# Mutating an antibody Fv against PRTRC system protein C

The target, bacterial PRTRC system protein C: MAIQTTTLTRSFSYGGMTLPDPGKSLSLEDVRDVYAAAYPELVSASIEGPEKRGDNLIYTFKKGVGTKG

The starting Fv, with heavy (HC) and light (LC) chains each numbered sequentially: VH: EVQLVESGGGLVQPGGSLRLSCAASGFTFSDRLMNWVRQAPGKGLEWVGEIREKSDIYTTHYAESVKGRFTISRDDSKNSLYLQMNSLKTEDTAVYYCARFGYSRRYGGGYYDGDSPWGQGTTVTVSS VL: DIVMTQTPLSLSVTPGQPASISCKSSQSYLGPFYDLLLNWVLQKPGQSPQRLIYEVSNRASGVPDRFSGSGSGTDFTLKISRVEAEDVGVYYCMQNYDRLTFGQGTKLEIK

In silico complex, binder last:
């Protein structure tokens, strides 16, 4: 596998909303914690993905318990 | 307590190779993006590169000065971060640190996770 | 790449007097939470670097309250209200929004 030189853009989804990346050098757990300040239910959310669409990687926060398919 | 311990430094000739290790403890290593940072003698701090956690598909990024020559990897089962350095140049002479930086803001009764120590570093000398 | 530019690069301060260090970034990103990922790091003589300030203005654990950080946009400041002998070292600003980039460092010495 070649070392990747192309920048892939992360973005986040929650409840149908698109959430911008708050810091490109943050772990996904850190990103969730940033958004948990505005959406407290995300504290225990699972992080699903990525789904690749072109040069974008889309991560989805899923709130709640045991709902992961 | 969080600890980061670098090892594997040494003297190597230009064009040579060296592999550095960083042993991590005191936090959930597999969930964290990790960085290598270096400091040439008498100079400032320079970012070398990053590797993201498994859930962020282990994506790596490198400073332009090392791209194509250095490879960052990790072994989550050993809580270990690695830097493979190939085609070494005299300007790669430095103390190398591993580091973790994250979001430290407290929320909802949780507390920040921002007190990552810097290790003691490991010295790489590239000299004829 | 986000370039961090520090001024001054060297300070010589009489003990007990204040000190101020400026850091400018080539780019700003405040996001919807306008949280800033700007840090201040101190490297004391012969030691590894240690974090002083995270997220612009929050002191890391064990950092005395004579250290304070402020700023927004592209302009950030570290202040030491009363410099002490133990404060000697090189101070770096650092952003971790997009990769990590450091300022050139400011060497603080006691007069």

All structures and binding effects described here were inferred by computation rather than observed in experiments.

## 1. HC D31->S + HC G114->A

Predicted affinity increased over the starting design with HC D31->S + HC G114->A. In CDR-H1, HC D31 had pressed against target E29, putting two negative charges together, whereas serine offered that glutamate a hydrogen bond. Position 114 in CDR-H3 had no lasting target contact before or after, so relief of repulsion is the likelier explanation, though neither mutation was tested alone. This mutant became the reference, the design on which further mutations were built and judged.

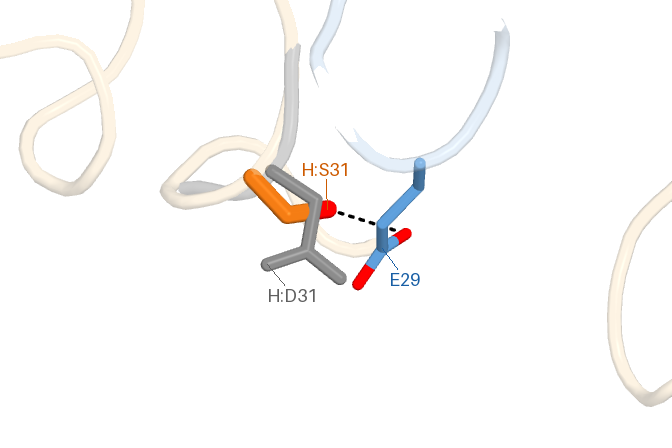
HC D31->S beside target E29, with the old side chain gray, the new one orange and the target blue. Here and below, any dashes link polar atoms that lie close in one sampled model; the text follows the consensus of the predictions, so the two can differ.

## 2. HC L33->D + LC Y97->F

The calculation strongly disfavored HC L33->D + LC Y97->F. HC L33 had rested on target S25, while LC Y97 in CDR-L3 had covered target P22 and G23. The mutant could not be placed reliably, leaving its contacts unknown. Burying a charge where leucine had been may have been costly.

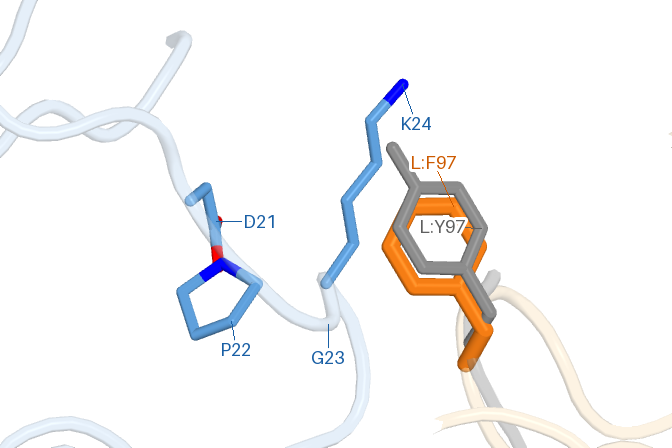
LC Y97->F overlaid on the reference pose, near target D21, P22, G23 and K24.

## 3. HC S31->E + HC R52->F

HC S31->E + HC R52->F was predicted to diminish binding sharply. Glutamate brought a negative charge back beside target E29. In CDR-H2, HC R52 had donated a hydrogen bond to the backbone of target K24, which a phenylalanine side chain cannot do, and the ring only grazed the surface. Backbone hydrogen bonds from HC L33 to target S27 and HC Y103 to target D30 also disappeared. Either mutation could have contributed.

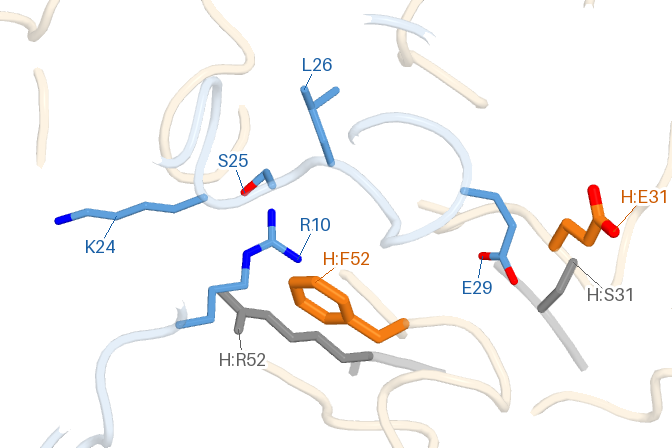
HC S31->E + HC R52->F with target R10, K24, S25, L26 and E29.

## 4. HC R52->Y + LC Y97->M

With HC R52->Y + LC Y97->M, predicted affinity decreased. The new tyrosine kept the hydrogen bond to the target K24 backbone and removed a like-charge pairing with target R10. Methionine preserved the main-chain bonds to target K24 and S25 but gave up the packing against P22 and G23. Nearby, LC F33 lost touch with target P22, and LC D98 lost its salt bridge to target K24.

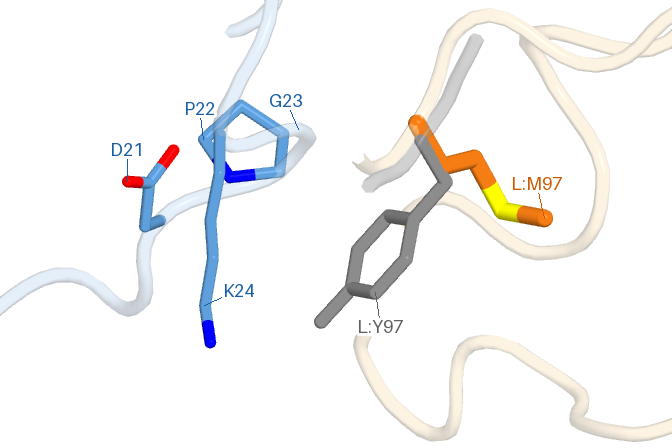
LC Y97->M next to target D21 through K24.

## 5. HC R52->K + LC Y97->T

HC R52->K + LC Y97->T was predicted to boost binding and became the reference. Lysine kept the bond to the target K24 backbone, despite remaining near target R10, and threonine kept the main-chain bonds to target K24 and S25.

The contacts lost in mutant 4 were lost here too, so they cannot by themselves explain that result. This time, however, LC F33 gained packing on target A38, and LC Y34 on target V34. The smaller pair of side chains may have let CDR-L1 settle against the target helix.

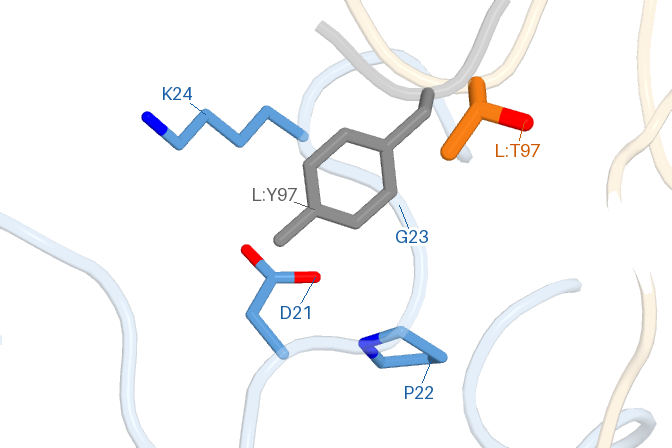
LC Y97->T next to target D21 through K24.

## 6. LC N96->F

The single mutation LC N96->F was expected to hurt considerably. This CDR-L3 asparagine had only brushed target S25 and L26, and phenylalanine found no stable contact. The binder shifted, costing HC L33, D56 and I57 contacts with target S27, L28 and P50, respectively. The bulky ring probably disturbed how the loops sat together.

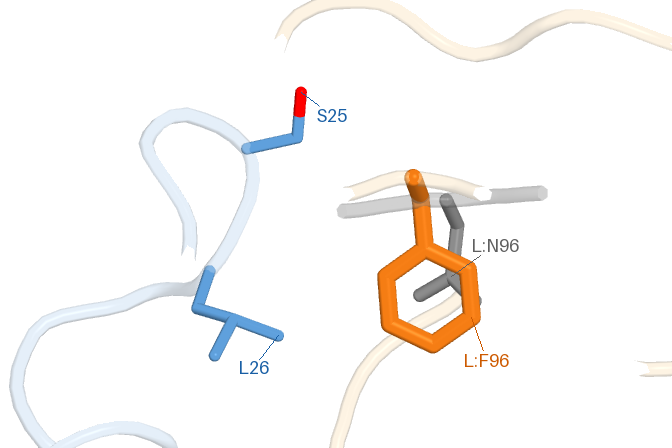
LC N96->F near target S25 and L26.

## 7. HC I57->Y + HC Y107->V

Predicted affinity fell steeply for HC I57->Y + HC Y107->V. Tyrosine at HC 57 lay against target P50 and L57, as isoleucine had. In CDR-H3, valine lost the contact HC Y107 had made with target A37, and LC F33 came away from target Y35 and A38. A looser hold on the helix is a plausible cause, though the extra bulk at HC 57 may also have mattered.

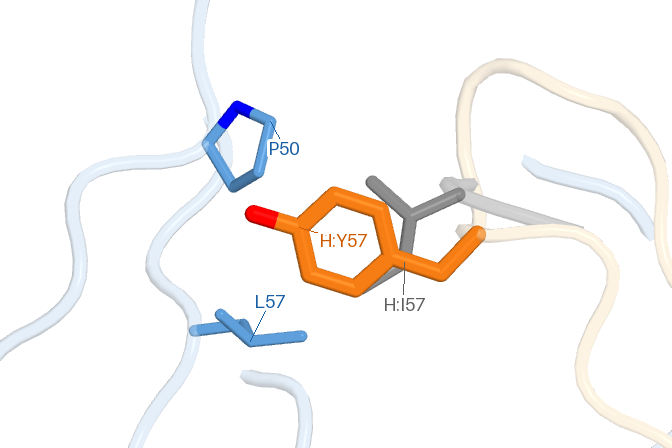
HC I57->Y with target P50 and L57.

## 8. LC F33->Y

LC F33->Y was heavily disfavored by the calculation. The CDR-L1 phenylalanine had nestled against target Y35 and A38, and adding one hydroxyl left no dependable model of the complex. This largely nonpolar patch may lack either the room or a hydrogen-bond partner for that group.

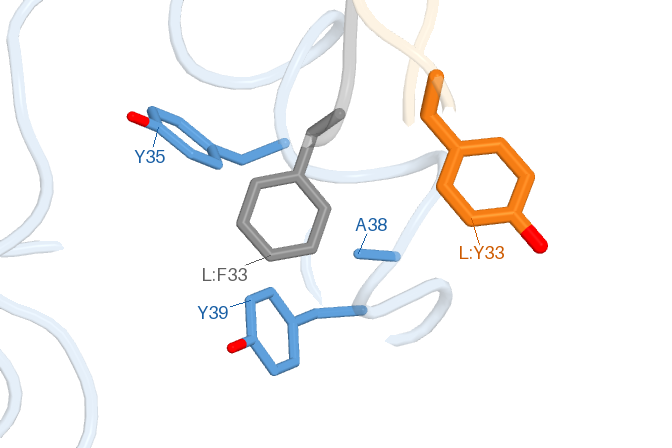
LC F33->Y superimposed on the reference pose, beside target Y35, A38 and Y39.

## 9. HC Y107->F + LC Y34->S

A large decrease in predicted affinity followed HC Y107->F + LC Y34->S. HC Y107 had touched target A37, and LC Y34 had spanned target P22 and V34, linking loop and helix. Serine is probably too short to do the same, but the mutant's placement was uncertain and the two effects could not be separated.

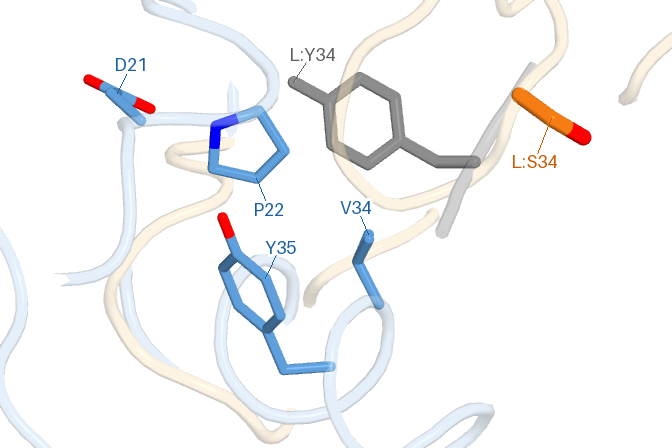
LC Y34->S overlaid on the reference pose, with target D21, P22, V34 and Y35.

## 10. HC E50->L + LC D98->Q

Together, HC E50->L + LC D98->Q were expected to hurt greatly. HC E50 in CDR-H2 had hydrogen-bonded to target S25, and LC D98 in CDR-L3 had leaned on target K24. No trustworthy arrangement emerged. Chemically, leucine cannot replace that hydrogen bond, and glutamine removes a negative charge beside the target lysine, so both could have loosened the hold on this loop.

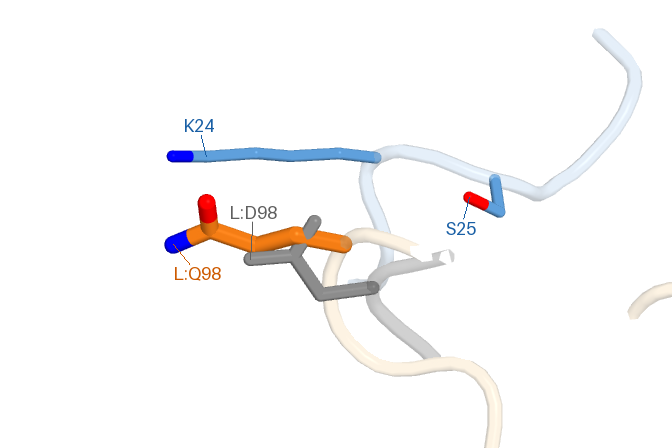
LC D98->Q placed on the reference pose, near target K24 and S25.

## 11. HC R32->S + HC D56->A

HC R32->S + HC D56->A was predicted to diminish binding substantially. Two salt bridges vanished, HC R32 with target D30 and HC D56 with target R10. Serine made no persistent contact, while alanine still touched target L28 but lost the hydrogen bond to target Y59. New packing elsewhere, on target V43 and G23, apparently could not make up for the missing polar interactions.

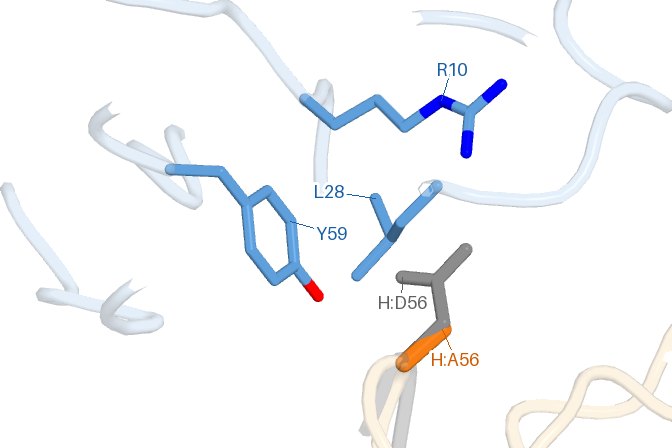
HC D56->A with target R10, L28 and Y59.

## 12. HC S31->T + HC F101->G

The calculation markedly disfavored HC S31->T + HC F101->G. HC S31 had hydrogen-bonded to target E29, which threonine could in principle also do, and HC F101 had hardly reached target D30. These contacts explain little, and the mutant had no reliable placement. Swapping a large ring for flexible glycine may have undermined the shape of CDR-H3.

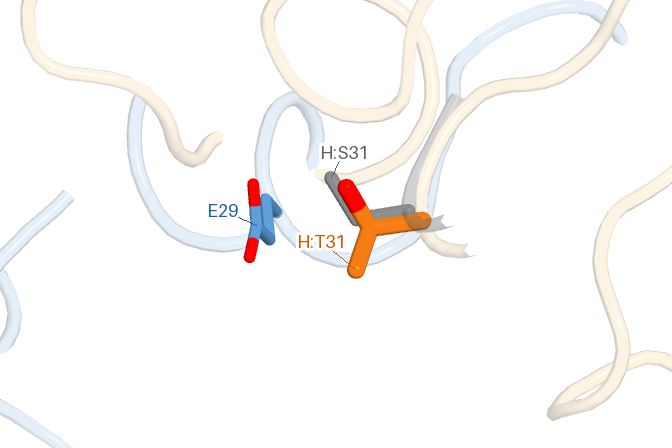
HC S31->T superimposed on the reference pose, beside target E29.

## 13. LC D98->Q + LC R99->H

For LC D98->Q + LC R99->H, predicted affinity dropped sharply. LC R99 had made a backbone hydrogen bond to target S25, which histidine scarcely touched. Glutamine traded packing on target K24 for backbone bonds to target S25, but the binder moved. LC T97 lost its own bond to that serine, and LC F33 and Y34 slipped off target A38 and V34. Rearranging CDR-L3 seems to have cost more than the new bonds repaid.

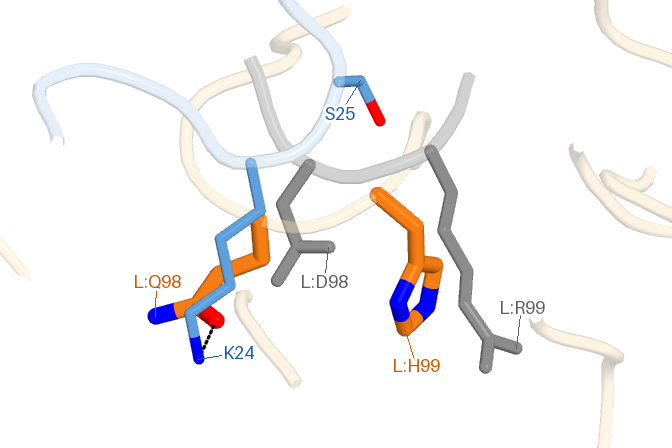
LC D98->Q + LC R99->H with target K24 and S25.

## 14. HC S55->K

HC S55->K was expected to help, and it was carried into the reference. The CDR-H2 serine had only skimmed target L28, P50 and Y59. Lysine lay along target L28 and E48, hydrogen-bonded to the backbone of target I47 and G49, and bonded to target Y59 through its own backbone. Its long carbon chain and terminal amine probably suited this strand edge well enough to outweigh the lost contact between HC Y107 and target A37.

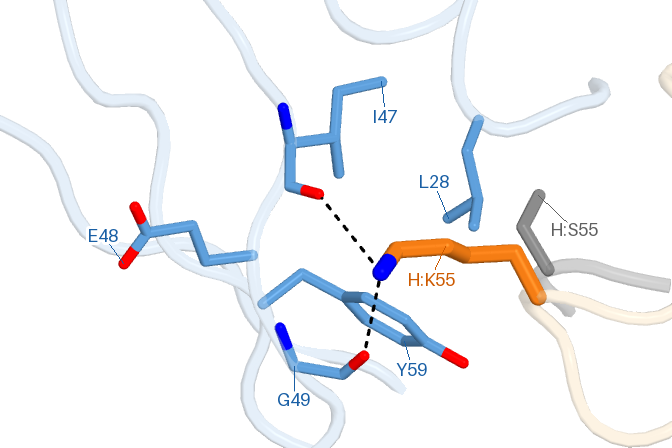
HC S55->K among target L28, I47, E48, G49 and Y59.

## 15. HC R106->F + LC R99->T

HC R106->F + LC R99->T was predicted to diminish binding severely. HC R106 in CDR-H3 had held no consistent target contact, and LC R99 had bonded to target S25 through its backbone. With no credible model of the mutant complex, the contacts leave the result unexplained. Either arginine might have supported loop shape or attracted the target's acidic residues from a distance.

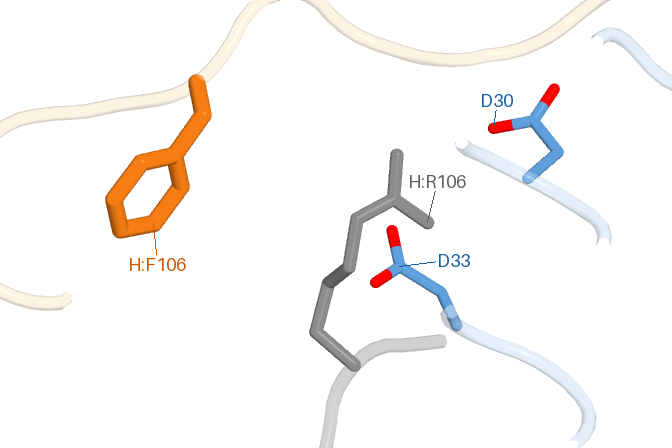
HC R106->F overlaid on the reference pose, near target D30 and D33.

## The best design

Mutant 14 was the best overall: VH: EVQLVESGGGLVQPGGSLRLSCAASGFTFSSRLMNWVRQAPGKGLEWVGEIKEKKDIYTTHYAESVKGRFTISRDDSKNSLYLQMNSLKTEDTAVYYCARFGYSRRYGGGYYDADSPWGQGTTVTVSS VL: DIVMTQTPLSLSVTPGQPASISCKSSQSYLGPFYDLLLNWVLQKPGQSPQRLIYEVSNRASGVPDRFSGSGSGTDFTLKISRVEAEDVGVYYCMQNTDRLTFGQGTKLEIK

It carried HC D31->S + HC R52->K + HC S55->K + HC G114->A + LC Y97->T. The calculation strongly favored it over the starting design, and its interface was modelled with confidence.

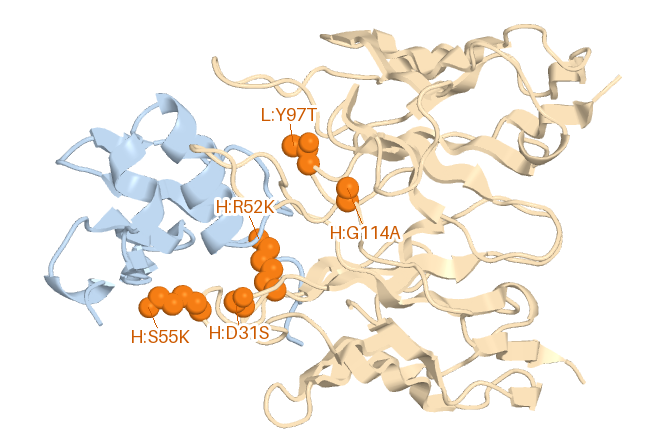
The final complex, with the target pale blue, the binder pale orange and side chains that differ from the start as orange spheres.

## What this target wants from a binder

Along the target's P22 to S25 loop, the predictions favored hydrogen bonds from HC E50, HC K52 and the backbone of LC T97 and R99. Lysine at HC 52 paired with threonine at LC 97 fared better than the bulkier pairs tried.

Around target R10, E29 and D30, they favored compatible charges: an acid at HC 56, a small neutral residue at HC 31 and a base at HC 32. At target I47 to G49, they preferred a long hydrogen-bond donor, lysine at HC 55, the only gain traced to a single mutation. The target's helical face from D33 to V43 was covered by aromatic rings: HC Y103, HC Y107, LC F33 and LC Y34.

The clearest things to avoid, according to the predictions, were a hydroxyl on LC F33 and a bulky ring at LC 96. Paired mutations also argued, less directly, against placing an acid beside target E29, removing the salt bridges, or shrinking the aromatics in CDR-H3 and CDR-L1.